# Reading an Interface One Substitution at a Time: A Minibinder on an FMN-Binding Protein

Our target is an FMN-binding protein from Parasutterella, and the sequence shown may be just one domain of it. Our binder is a 77-residue minibinder. Everything said here about structure or binding is computed; none of it has been measured.

Target sequence: MRKSLCAAALLCFAASASAAYKDGTYVGVGNGKGGRTKVSVVVKDGKISDVKILRHSDTDAIMAGPAAELPAAMVKNNTPDVADVGGATESSHGIKQAVKDALSKAQ

Starting design: SRKKALLAYLAQAFGFDDEDAEDIYALFENVLGKGFGLPTDALVKALQQLSPDLNDDDAKKIVSIFRDYFAKQAKNS

Let's look at how the starting design sits. It mostly meets strands of the target, using helix 2, helix 3 and the loop between them. The target surface is mixed: positive residues such as K38, K52 and R55, one prominent negative residue, D50, and nonpolar patches around V27 and V42.

On binder helix 2, E19 and D23 form salt bridges with target R55, and D23 also reaches K38. N30 hydrogen-bonds to S40 and D50 and lies against K52, V31 touches T25, and K34 pairs with D50. In the loop, F36 covers V42, S49 and D50, the backbone of G37 hydrogen-bonds to K44, and L38 sits on G24 and T25. On helix 3, A46 meets T25, Q49 hydrogen-bonds to the backbone of V27, and L50 rests on V27. One oddity is binder K45, which lies near target K22, positive beside positive.

This is the current lead, and each variant is compared with the lead of its moment.

## 1. E19Y + E29L

Both substitutions replace a glutamate on helix 2, one with tyrosine and one with leucine. The pair is predicted to bind worse, so the starting design remains the current lead.

Before the change, E19 has a salt bridge with target R55, contact along its side chain and a backbone hydrogen bond. Y19 keeps the last two and loses the salt bridge. E29 only grazes K52, and L29 has no steady contact at all. A likely reason for the drop is the loss of negative charge facing a positive surface, though the pair can't tell us how much each position contributes.

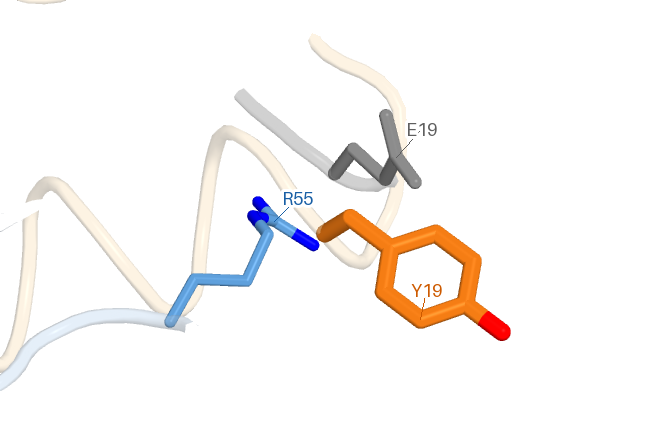
Close-up of E19Y beside target R55, with the old side chain in gray, the new one in orange and the target residue in blue. These views use one predicted model apiece and draw its polar contacts as dashes; the text goes by what most predictions agree on, which may be fewer bonds.

## 2. F36Y + L50Y

Here two nonpolar binder residues, one in the loop and one on helix 3, both become tyrosine. The variant underperforms the current lead in silico, and neither substitution is kept.

The contacts don't explain this. Y36 still touches target V42 and D50, and trades its contact with S49 for a hydrogen bond to that residue's backbone. Y50 stays against V27 and adds a hydrogen bond to K38. Even Q49 gains contact with K105. On paper the interface looks no poorer, which is a useful warning: a longer list of contacts is not the same as better predicted binding.

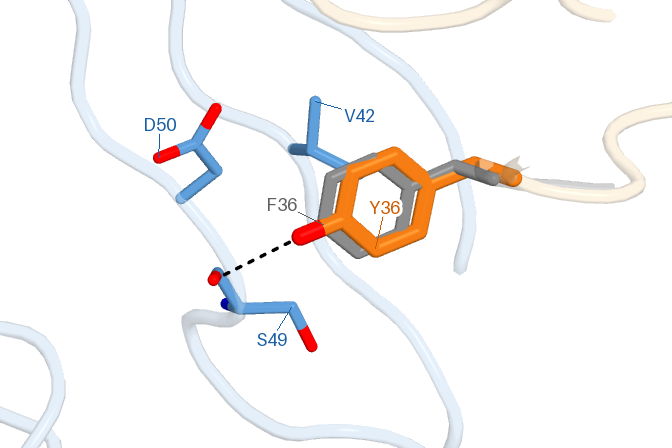
Close-up of F36Y with target residues V42, S49 and D50.

## 3. L43M + Q49L

Both substitutions are on helix 3: leucine to methionine at 43, and glutamine to leucine at 49. Predicted affinity decreases sharply, and the current lead stands.

In the lead, L43 makes only slight contact with target T25, while Q49 hydrogen-bonds to the backbone of V27. For the variant, the model can't settle on a reliable placement, so there are no new contacts to interpret. Leucine has no polar group with which to replace glutamine's hydrogen bond, and that may be part of the trouble. With two changes made together, it remains a suspicion.

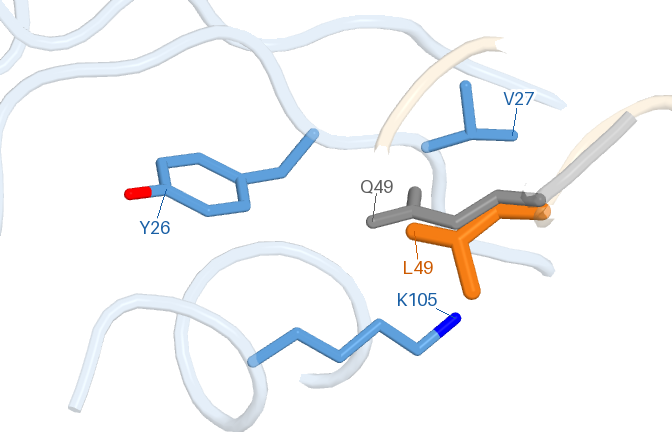
Close-up of Q49L with target residues Y26, V27 and K105.

## 4. L38V

This is a single substitution in the loop, from one nonpolar side chain to a slightly smaller one. It looks gentle, yet it is predicted to be very harmful, and L38 stays.

L38 rests on target G24 and T25. With valine there, the predicted complex loses its confident arrangement, so we can't list what V38 touches. The character of the side chain hardly changes, but its size does. The inference is that the shorter side chain fills this spot less well.

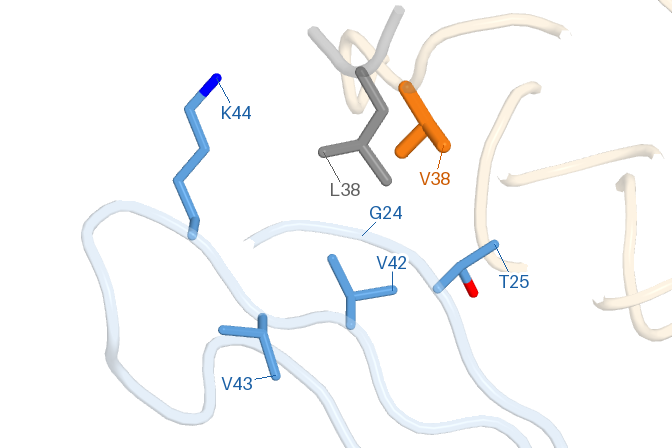
Close-up of L38V with target residues G24, T25, V42, V43 and K44.

## 5. A42P

Near the start of helix 3, alanine becomes proline. The modelled interface deteriorates, and the current lead is unchanged.

A42 has only light contact with target G24 and T25. P42 has much the same, plus a light touch on D23 of the target, and binder A26 gains contact with K52. Nothing in that exchange accounts for the result. Proline does restrict the backbone, so a cost within the binder itself is possible, but the contacts don't show one.

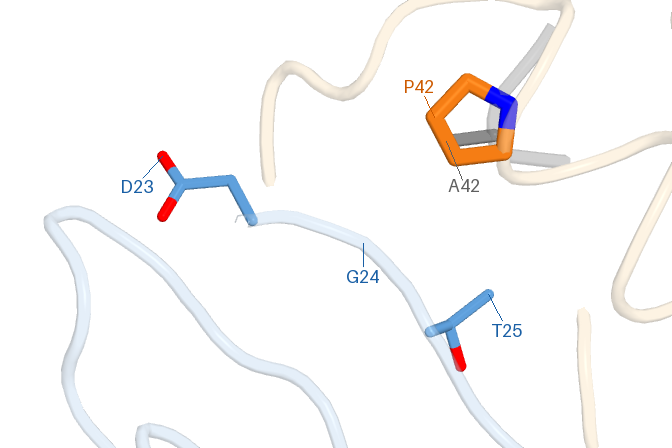
Close-up of A42P with target residues D23, G24 and T25.

## 6. E29K + K34E

This variant reverses two charges on helix 2: a glutamate becomes lysine, and a lysine becomes glutamate. It comes out about level with the current lead in the predictions, and is not carried forward.

K34 starts with a salt bridge to target D50. E34 instead places negative near negative at D50, but forms a salt bridge with K52. K29 has no steady contact, where E29 had a slight one. Around them, L38 gains V42 and Q49 gains K105, while V31 loses T25 and F36 loses S49. A plausible reading is that the new attraction to K52 offsets the repulsion at D50.

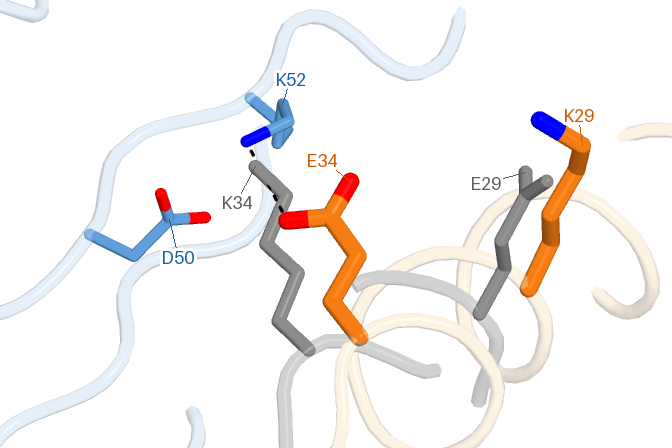
Close-up of K34E and E29K with target residues D50 and K52.

## 7. F36Y

The loop tyrosine returns, this time without a partner substitution. It is predicted to bind better than the current lead, so F36Y is carried forward and the lead now has Y36.

Y36 keeps its contact with target V42 and D50, gives up S49, and gains a hydrogen bond to D50. Elsewhere, L27 reaches L54 and Q49 reaches K105, while N30 loses its hydrogen bond to S40 and K34 keeps only its salt bridge with D50. Tyrosine is aromatic like phenylalanine but carries a polar hydroxyl, which probably suits a spot with both a valine and an aspartate.

Compare this with F36Y + L50Y, made from the same lead. The difference between them points to L50Y as the burden in that pair.

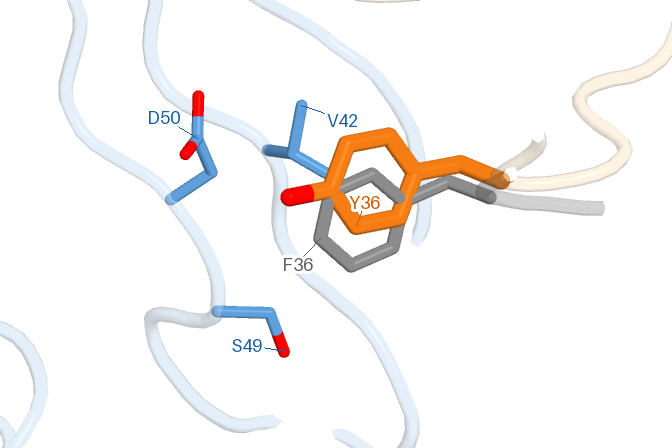
Close-up of F36Y as a single substitution, with target residues V42, S49 and D50.

## 8. D23E + K34F

On helix 2, aspartate becomes the longer glutamate, and lysine becomes phenylalanine. The variant is predicted to bind much worse, so D23 and K34 remain.

E23 keeps salt bridges with target K38 and R55 but loses some side-chain contact with R55. F34 has no steady contact where K34 had a salt bridge with D50. There are gains: E29 pairs with K52, N30 recovers S40, and Y36 hydrogen-bonds to the backbone of S49. There are also losses: Y36 to D50, L27 to L54 and Q49 to K105. An uncharged phenylalanine can't replace lysine's attraction to D50, which may contribute, but the two substitutions aren't separated here.

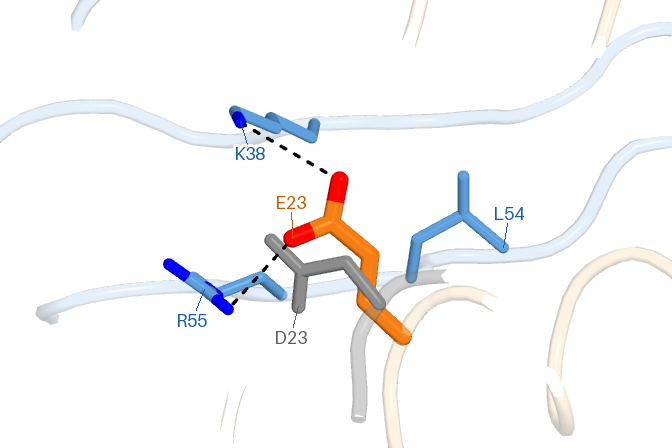
Close-up of D23E with target residues K38, L54 and R55.

## 9. A8D

On helix 1, a small alanine becomes a charged aspartate. This is predicted to be harmless: the variant ranks about the same as the current lead, which stays as it was.

Neither A8 nor D8 has a steady contact with the target. The likely reason is simply distance from the interface.

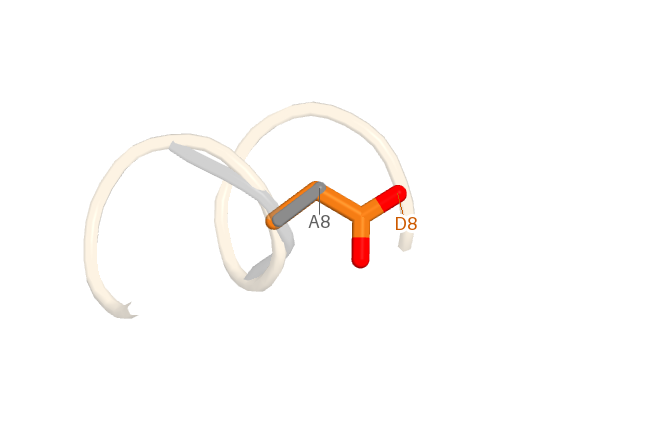
Close-up of A8D, with no target residue close enough to be drawn.

## 10. N30Q

In the middle of helix 2, asparagine becomes glutamine, which has the same amide group on a longer side chain. The variant outperforms the current lead in silico. N30Q is carried forward alongside F36Y.

N30 in that lead hydrogen-bonds to target D50 and lies against K52. Q30 keeps both and adds hydrogen bonds to S40, through its side chain and its backbone, plus contact with S40, V42 and D50. The backbone of Y36 also gains a hydrogen bond to K44, while L27 loses L54 and Q49 loses K105. The extra length probably lets the same polar chemistry reach more of the target.

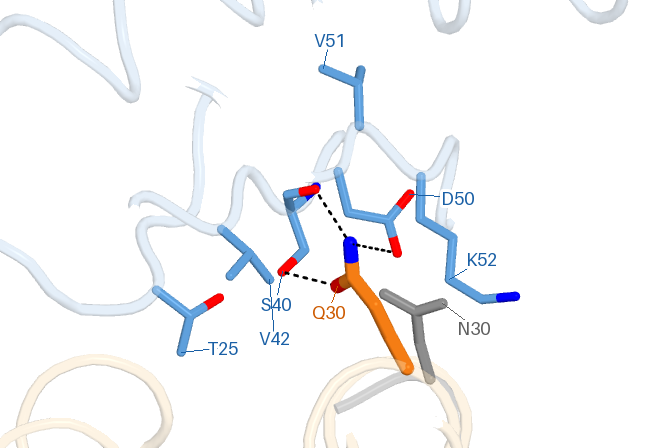
Close-up of N30Q with target residues T25, S40, V42, D50, V51 and K52.

## 11. Q30K

The same position changes again, from neutral glutamine to positive lysine. Predicted affinity decreases greatly, and Q30 stays.

Q30 has the broad set of contacts just described. With K30, the model no longer gives a trustworthy placement, so the new contacts are unknown. A positive charge close to target K52 is a plausible reason, even with D50 nearby.

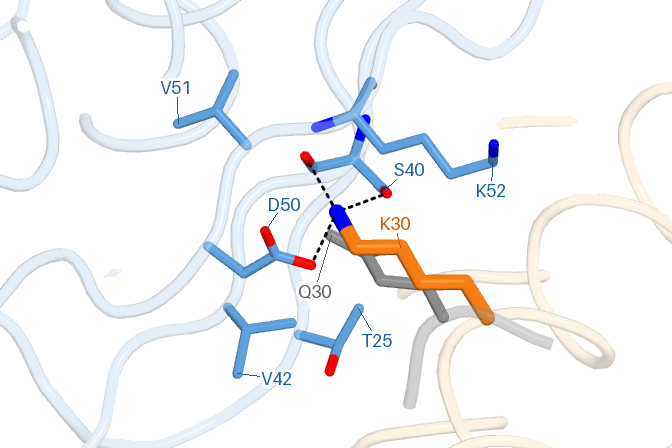
Close-up of Q30K with target residues T25, S40, V42, D50, V51 and K52.

## 12. D23Y

On helix 2, a negative aspartate becomes a bulky, neutral tyrosine. This is predicted to be severely harmful, and the current lead keeps D23.

D23 forms salt bridges with both K38 and R55 of the target. Tyrosine has no negative charge to offer them, which likely matters here. Again the variant's predicted pose is too uncertain to read for contacts.

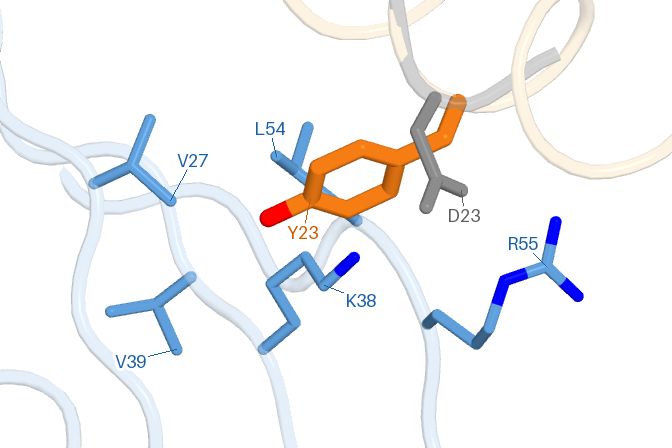
Close-up of D23Y, laid onto the earlier design's pose, with target residues V27, K38, V39, L54 and R55.

## 13. L43Y + A46S

Two helix 3 residues facing target T25 change: leucine to tyrosine, and alanine to serine. The pair is predicted to bind worse, and neither is carried forward.

Locally it looks like progress. Y43 makes fuller contact with T25 than L43 did, and S46 keeps the contact of A46 while adding a hydrogen bond. L50 also gains L54. However, L38 loses its contact with T25. Crowding by the larger tyrosine could be the cause, but the contacts don't settle it.

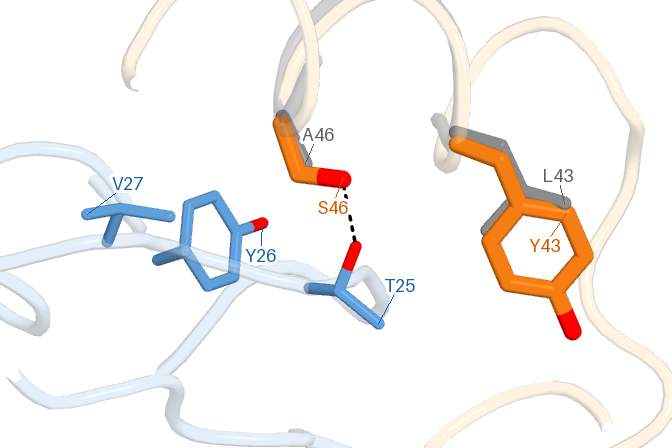
Close-up of A46S and L43Y with target residues T25, Y26 and V27.

## 14. L27M + Q73E

Leucine becomes methionine on helix 2, and glutamine becomes glutamate on helix 4. The modelled interface improves, and both substitutions join F36Y and N30Q in the current lead.

L27 lightly touches target T25, S40 and L54. M27 keeps those slight contacts and adds V27. Position 73 has no steady contact before or after. Methionine's flexible nonpolar side chain may suit this shallow contact, but the gain belongs to the pair, and we can't divide it.

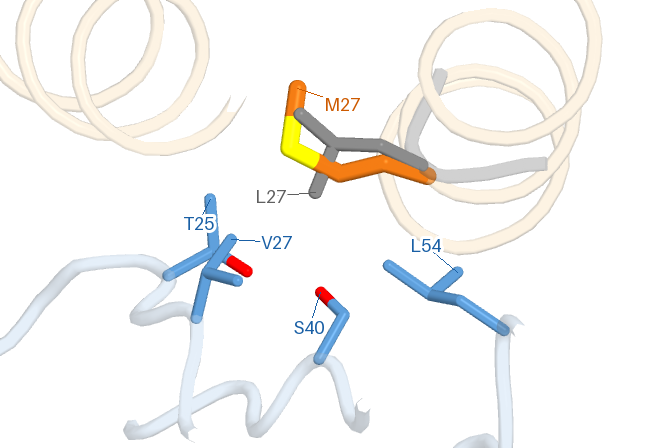
Close-up of L27M with target residues T25, V27, S40 and L54.

## 15. G37D

In the loop, glycine becomes aspartate. The predicted result is essentially level with the current lead, and G37 is kept.

G37 lies lightly near target K44, and D37 forms a backbone hydrogen bond there. Meanwhile Y36 loses its own backbone hydrogen bond to K44 and its bond to D50, but gains one to the backbone of S49, and Q30 gains D50. These exchanges may roughly cancel.

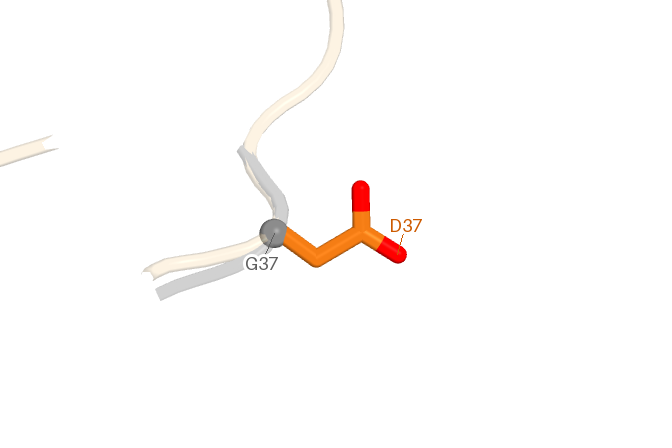
Close-up of G37D, with no target residue close enough to be drawn.

## 16. K34F

This is the helix 2 lysine to phenylalanine again, now alone. It is predicted to be harmful, and K34 stays.

K34's salt bridge with target D50 disappears, and F34 finds no steady contact. Q30 gains a hydrogen bond to D50 as Y36 loses one. The missing charge pair is the likeliest reason. This also suggests that K34F contributed to the poor showing of D23E + K34F, although that pair was built on a different lead.

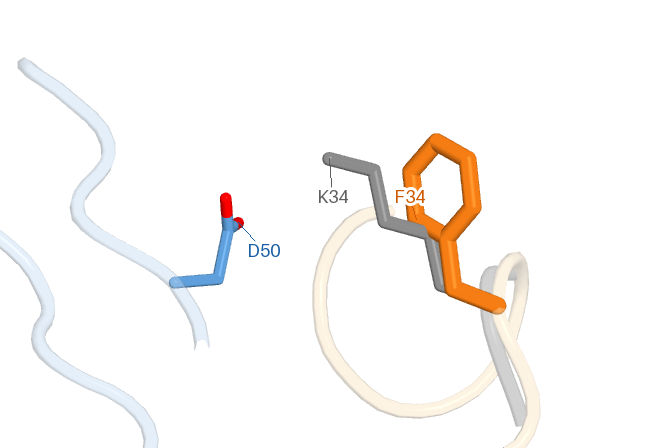
Close-up of K34F with target residue D50.

## 17. S64A

On helix 4, serine becomes alanine. The variant is predicted to perform about the same as the current lead, so it is not adopted.

Neither side chain has a steady contact with the target, which fits the flat result.

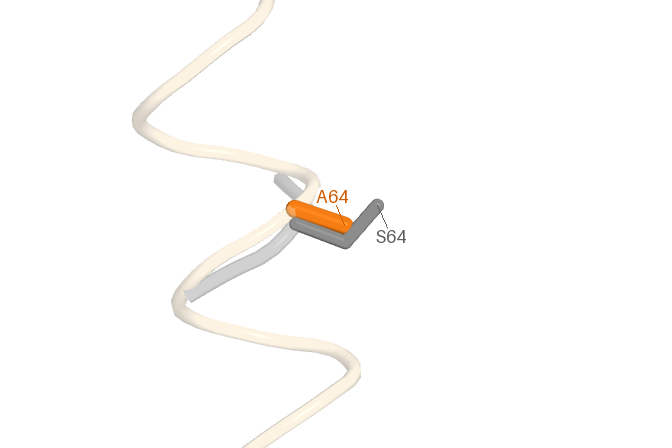
Close-up of S64A, with no target residue close enough to be drawn.

## What this target wants from a binder

The best design overall is therefore the lead carrying L27M, N30Q, F36Y and Q73E. It is predicted to bind much better than the starting design.

Final design: SRKKALLAYLAQAFGFDDEDAEDIYAMFEQVLGKGYGLPTDALVKALQQLSPDLNDDDAKKIVSIFRDYFAKEAKNS

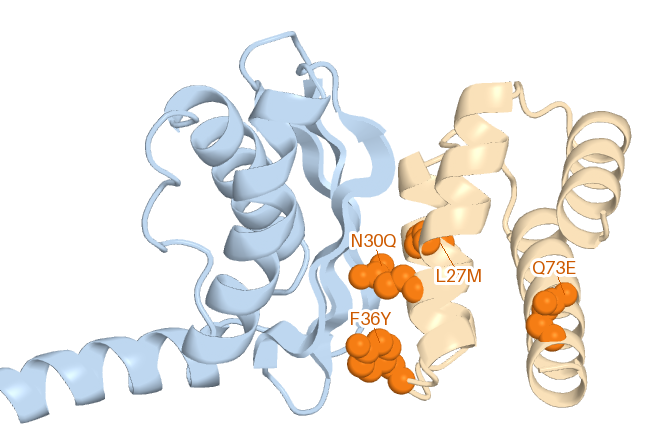
The whole final complex, with the target in pale blue, the binder in pale orange, and the side chains that differ from the start as orange spheres.

The predictions favor a binder that matches charge on helix 2. Position 23 wants a negative side chain for target K38 and R55; tyrosine there fares very badly, while glutamate was tried only beside K34F. E19 probably plays a similar role at R55, though its test was shared. At 34, lysine suits D50 and phenylalanine does not. Glutamate at 34 held level only together with E29K, so a charged partner may matter more than one particular sign.

Position 30 favors a long, neutral, polar side chain: glutamine over asparagine, and both over the risk of lysine. Position 36 favors tyrosine, aromatic with a polar end. Position 38 wants the full size of leucine, not valine. At 50, leucine looks safer than tyrosine. At 49, glutamine's hydrogen bond seems worth keeping, though Q49L was never tested alone.

Avoid proline at 42, and be wary of enlarging the residues that face T25. Positions 8 and 64, away from the interface, tolerate the changes tried, as does 37 in the loop. Above all, don't judge a substitution by its new contacts alone: several variants here gain contacts and are still predicted to bind worse.